The target was a DNA-binding protein from Sphingobacteriia, or possibly one domain of it: MDYKPLIRKLESIEETQGKILFYIRILAEENVKTRGRLPEVLYNDQEVMFKLSWSKSTLKRRRADGILRYRKIKNKFYYREKDVFSLLFPDTGSS

The starting binder was an antibody Fv with these heavy (VH) and light (VL) domains: VH: QVQLLESGAELARPGASVKLSCKASGYTFTDYAMQWVRQRPGQGLEWIGAIYPDDGDARYSQKFKGKATLTADTSSSTASMQLSSLASEDSAVYYCARGIMFNGYWGQGTSVTVSS VL: DIQMTQSPSSLSASLGGKVTITCKANQDISYNLAWYQHKPGKGPRLLIYYTSKLKSGISSRFSGSGSGRDYSFSISNLEPEDAATYYCLQNYWLLLTFGGGTKLEIK

Residues are numbered sequentially along each chain rather than by an antibody convention. Antibody residues carry the prefix VH or VL, and those without a prefix belong to the target. All structures and outcomes described here came from computation, with nothing measured at the bench.

The site centered on a short target loop, Ser53 to Ser55, between two helices. VH Thr30, VH Asp31, VH Ala33 and VH Gly99 hydrogen-bonded to this loop through their backbones, while VH Tyr32 and VH Tyr52 packed against Trp54. On the following helix, VH Asp54 bonded to the backbone of Lys56 and Ser57, and VH Asp55 and VH Asp31 formed salt bridges with Lys56 and Arg61, respectively. VL covered Gln46, Phe50 and Lys51 on the preceding helix, along with Phe85 and Phe89. Each design was compared with the baseline, the best sequence up to that point.

Design 1 introduced VL Leu94Ile and was about as likely to bind as the baseline, by the model. Isoleucine packed against Gln46 and Phe50 just as leucine had, suggesting that this CDR-L3 position accepted either branching pattern. A hydrogen bond also appeared between VL Tyr50 and Glu81, without evident benefit. The starting sequence remained the baseline.

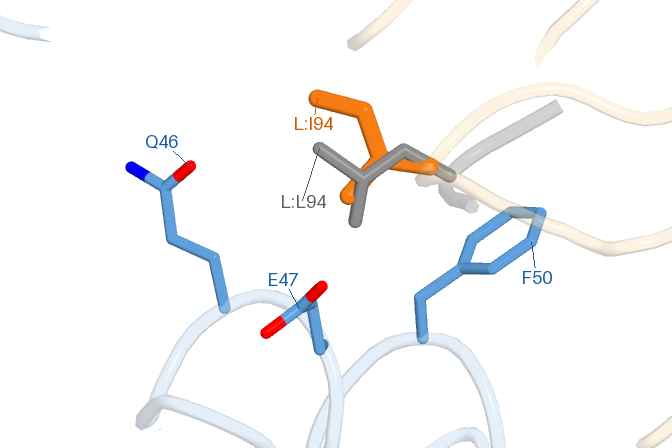
VL Leu94Ile beside Gln46, Glu47 and Phe50, with the old side chain in gray, the new one in orange and target residues in blue. Only one of the repeated predictions is pictured each time, with dashes for its possible hydrogen bonds; some don't hold up in repeat predictions, and the text doesn't count them.

Design 2 carried VL Tyr50Phe, to which the calculation was indifferent. Without its hydroxyl, this CDR-L2 ring still lay against Phe85 but no longer against Phe89. Neither the hydroxyl nor the lost contact appeared essential, and the baseline stood.

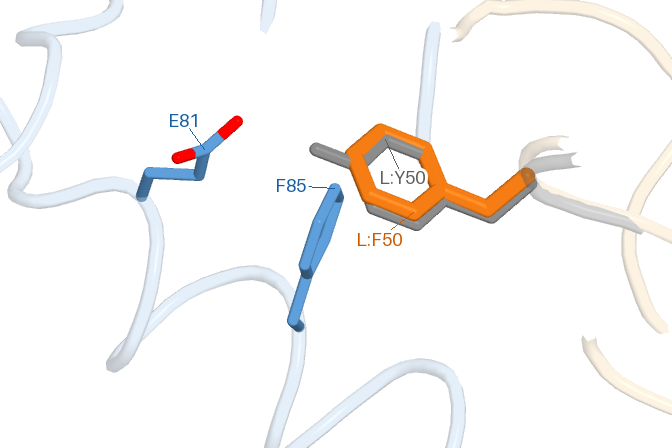
VL Tyr50Phe near Glu81 and Phe85, with the previous binder superimposed on the new pose.

Design 3 combined VH Asp54Val with VL Leu94Met and was far less likely to bind, by the model. No reliable complex was predicted, so the explanation had to be inferred from the old contacts. In CDR-H2, VH Asp54 had rested on Ser55 and bonded to the backbone at the start of a helix, where exposed amide groups suit a carboxylate. Valine could not accept such bonds, although the flexible methionine might also have fitted poorly against Gln46 and Phe50. Neither mutation was kept.

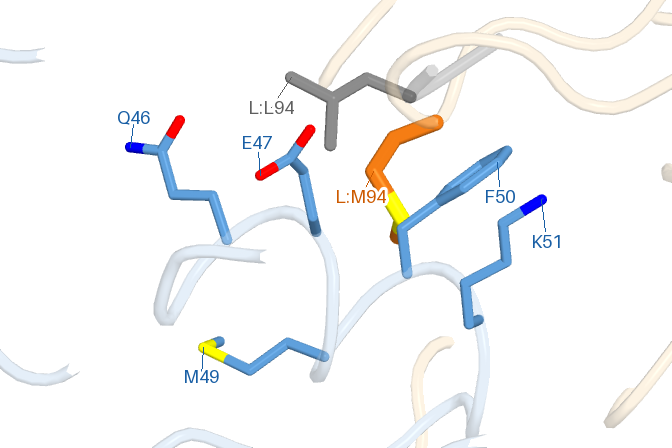
VL Leu94Met superimposed on the baseline pose, near Gln46, Met49 and Phe50.

In design 4, VH Ala33Tyr was strongly disfavored by the calculation and was discarded. The alanine in CDR-H1 had made a backbone-to-backbone hydrogen bond with Ser53, which requires the chains to approach closely. The mutant could not be placed with confidence, plausibly because a tyrosine ring had no room there.

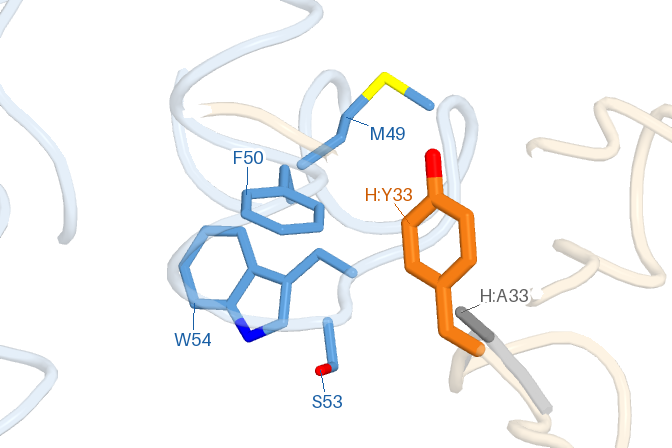
VH Ala33Tyr superimposed on the baseline pose, among Met49, Phe50, Ser53 and Trp54.

Design 5 paired VH Arg59Asn with VL Asn91Gln, and the predicted likelihood of binding held level. The CDR-H2 arginine had only grazed Gln46, and its replacement made no persistent contact. In CDR-L3, glutamine preserved the backbone hydrogen bond to Lys51 and added packing against Phe50. Together the changes brought no advantage, so the baseline was retained.

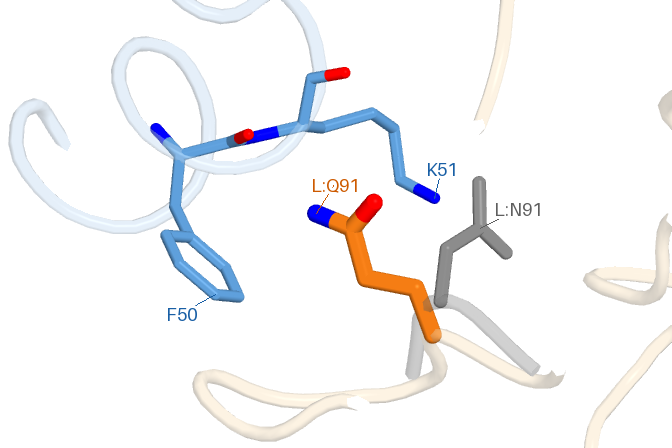
VL Asn91Gln beside Phe50 and Lys51.

Design 6, with VH Asp54Gly and VL Leu94Asp, was much less likely to bind according to the model, and yielded no trustworthy pose. Glycine removed the side chain that had bonded to the Lys56 and Ser57 backbone, while aspartate put a charge where leucine had covered Phe50. Either change could have been costly, and both were dropped.

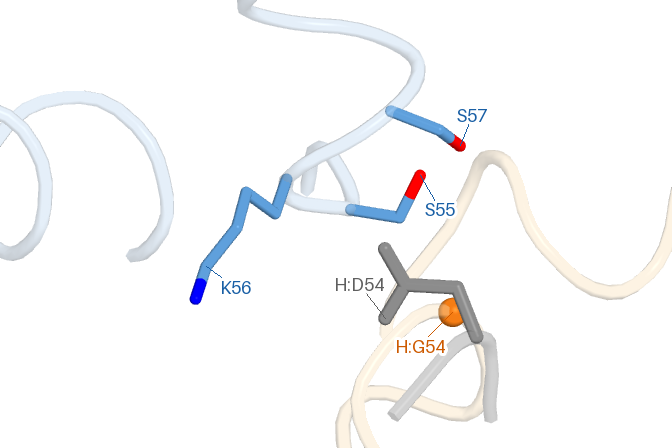
VH Asp54Gly superimposed on the baseline pose, next to Ser55, Lys56 and Ser57.

Design 7 contained VH Asp54Phe alone, and the calculation disfavored it heavily. Again no dependable complex emerged, but here a single mutation was responsible. A bulky nonpolar ring probably crowded Ser55 and left the backbone of Lys56 and Ser57 without a partner. The aspartate stayed.

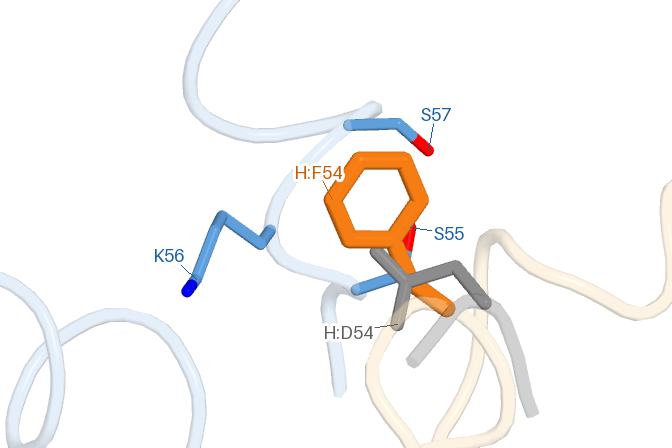
VH Asp54Phe superimposed on the baseline pose, next to Ser55, Lys56 and Ser57.

Design 8 joined VH Tyr32Trp to VH Phe102Arg and was more likely to bind, by the model. The larger tryptophan kept the contact with Trp54 and extended it to Ser53. In CDR-H3, phenylalanine had made no lasting contact, whereas arginine packed against Leu52 and Leu88 and hydrogen-bonded to the backbone of Leu52 and Leu87. These leucines lay at helix ends, where free carbonyls suit a positively charged hydrogen-bond donor. The credit could not be divided between the mutations, and both entered the new baseline.

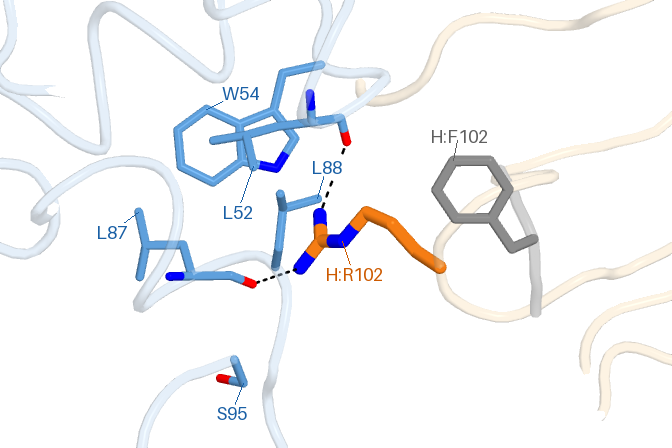
VH Phe102Arg near Leu52, Trp54, Leu87 and Leu88, with the previous binder superimposed on the new pose.

Design 9 added VH Asp54Tyr to this baseline and became far less likely to bind in the model, which found no convincing pose. Although tyrosine can form hydrogen bonds, its hydroxyl sits at the far end of a ring and presumably could not replace a compact carboxylate at Lys56 and Ser57. The mutation was rejected.

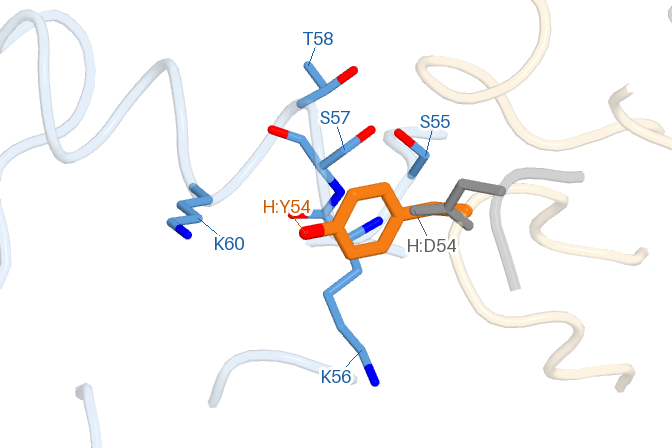
VH Asp54Tyr superimposed on the baseline pose, near Ser55, Lys56, Ser57 and Thr58.

For design 10, VH Met101Phe was neither favored nor disfavored by the calculation. The CDR-H3 methionine had no consistent contact with the target, and phenylalanine merely brushed Lys51 and Leu88. The ring apparently buried too little surface to matter, and design 8 remained the baseline.

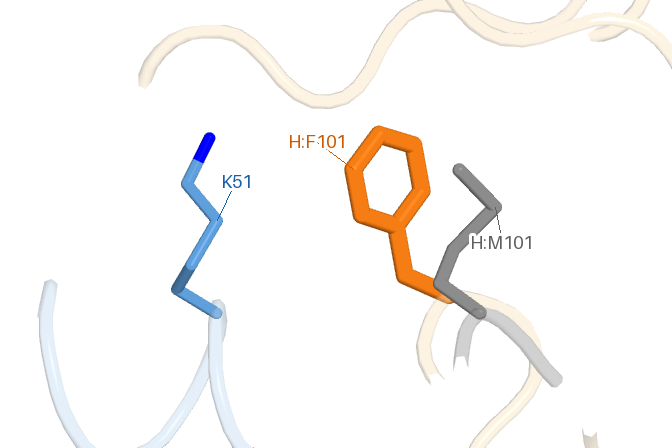
VH Met101Phe near Lys51.

Design 11 introduced VL Ser56Asp, which the calculation disfavored. This CDR-L2 serine had lain just within reach of the target's Asp91, and the aspartate lost even that contact. Repulsion between like charges was a possible cause, though so faint a contact offered little evidence. A new hydrogen bond from VH Asp31 to Thr58 did not compensate, and the serine was kept.

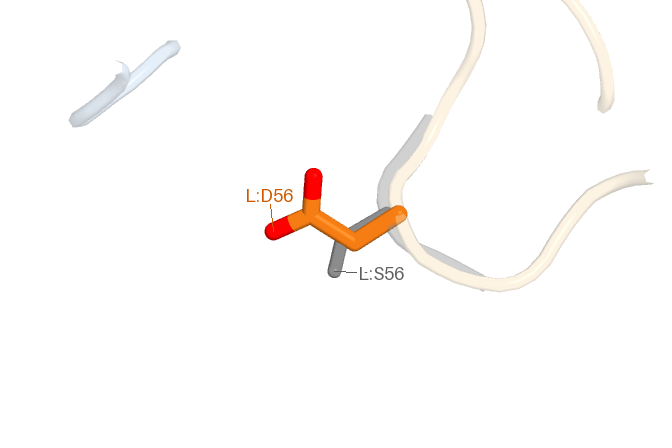
VL Ser56Asp, with the previous binder superimposed on the new pose and no target residue close enough to draw.

With VH Trp32Leu and VL Asn91Ile, design 12 was less likely to bind, by the model. Leucine still met Trp54 but no longer Ser53, and VH Arg102 stopped packing against Leu52. Isoleucine preserved the bond to Lys51, as expected of an interaction made through the backbone. New hydrogen bonds from VH Asn103 to the Leu52 backbone and from VL Tyr49 to the Leu88 backbone did not offset the decline. Reduced packing in VH was a reasonable explanation, but the isoleucine could not be excluded, and neither mutation was adopted.

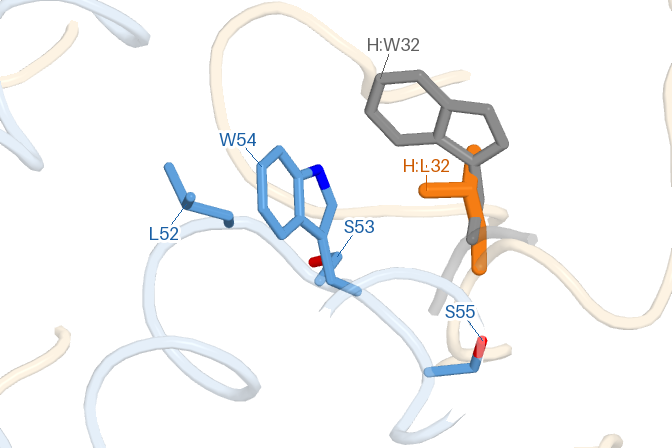
VH Trp32Leu beside Leu52, Ser53, Trp54 and Ser55.

In design 13, the calculation favored VH Asn103Gly. The CDR-H3 asparagine had no stable target contact in the baseline, and glycine only skimmed Phe89. The gains appeared nearby, where VH Arg102 added a hydrogen bond to the Leu88 backbone and VL Tyr49 packed against Leu88. Removing the side chain probably gave the loop the room or flexibility to settle against this helix end. This design became the baseline.

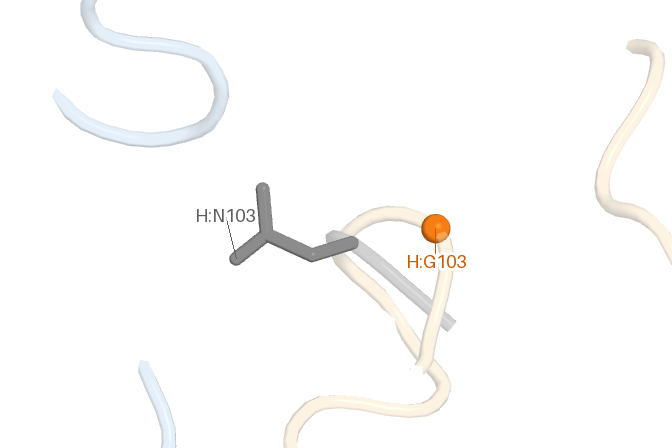
VH Asn103Gly, with the previous binder superimposed on the new pose and no target residue close enough to draw.

Design 14 carried VL Asp28Asn and left the modelled chance of binding essentially unchanged. Neither residue at this CDR-L1 position engaged the target consistently, so the charge seemed unimportant. The mutation was not carried forward.

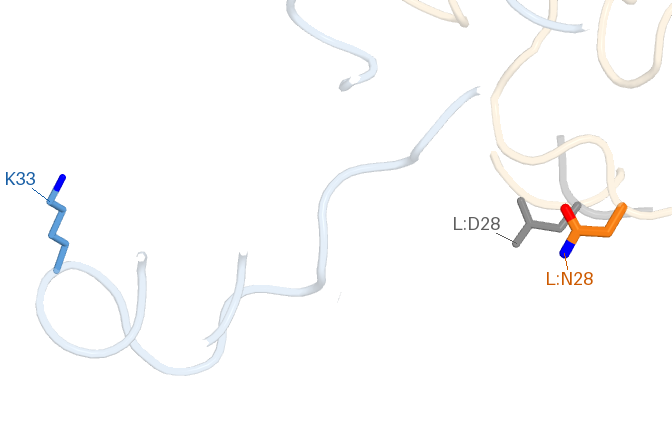
VL Asp28Asn and the target's Lys33.

Design 15 combined VH Asp31Gln with VH Asp54Asn and was strongly disfavored by the calculation, with no credible pose. VH Asp31 had made backbone bonds to Ser55 and Thr58, which glutamine could in principle retain, and a salt bridge to Arg61, which it could not. Asparagine kept the shape of VH Asp54 but lacked its charge at the start of the helix. Loss of negative charge was the likely cause, although the individual contributions were unresolved. Both mutations were rejected.

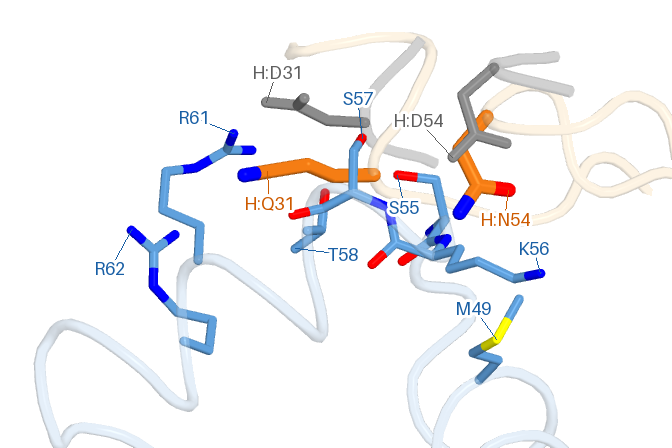
VH Asp31Gln and VH Asp54Asn superimposed on the baseline pose, near Ser55, Lys56, Ser57, Thr58 and Arg61.

The best design overall was design 13, carrying VH Tyr32Trp, VH Phe102Arg and VH Asn103Gly. By the model, it was far more likely to bind than the starting Fv, and its interface was predicted with confidence.

Its sequence was: VH: QVQLLESGAELARPGASVKLSCKASGYTFTDWAMQWVRQRPGQGLEWIGAIYPDDGDARYSQKFKGKATLTADTSSSTASMQLSSLASEDSAVYYCARGIMRGGYWGQGTSVTVSS VL: DIQMTQSPSSLSASLGGKVTITCKANQDISYNLAWYQHKPGKGPRLLIYYTSKLKSGISSRFSGSGSGRDYSFSISNLEPEDAATYYCLQNYWLLLTFGGGTKLEIK

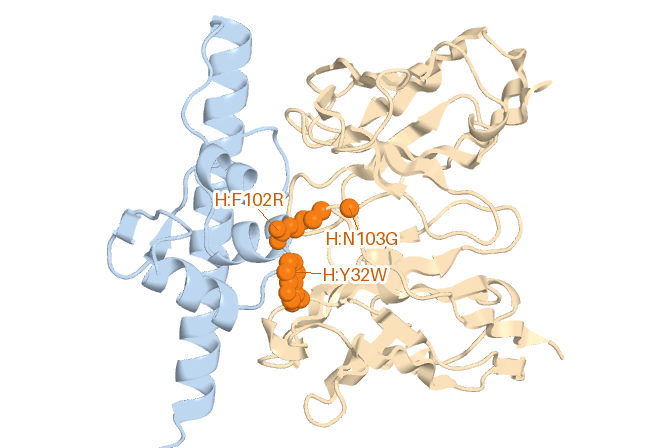
The final complex, with the target in pale blue, the binder in pale orange and the side chains that differ from the start as orange spheres.

The predictions favored a binder that held the Ser53 to Ser55 loop closely through the CDR-H1 backbone, with a small residue at VH 33 and aromatics against Trp54, namely VH Trp32 and VH Tyr52. They favored acidic residues facing the adjoining helix, above all VH Asp54 at the Lys56 and Ser57 backbone, with VH Asp31 and VH Asp55 opposite Arg61 and Lys56. At the helix ends formed by Leu52, Leu87 and Leu88, the preferred arrangement was arginine at VH 102 followed by glycine. VL supplied nonpolar cover for Phe50, Phe85 and Phe89 and hydrogen bonds to Lys51, and it tolerated conservative changes at VL 50, VL 91 and VL 94. The changes to avoid, by the model, were a bulky ring at VH 33, a negative charge at VL 56, and replacement of VH Asp54, whose loss was strongly disfavored in every design that included it.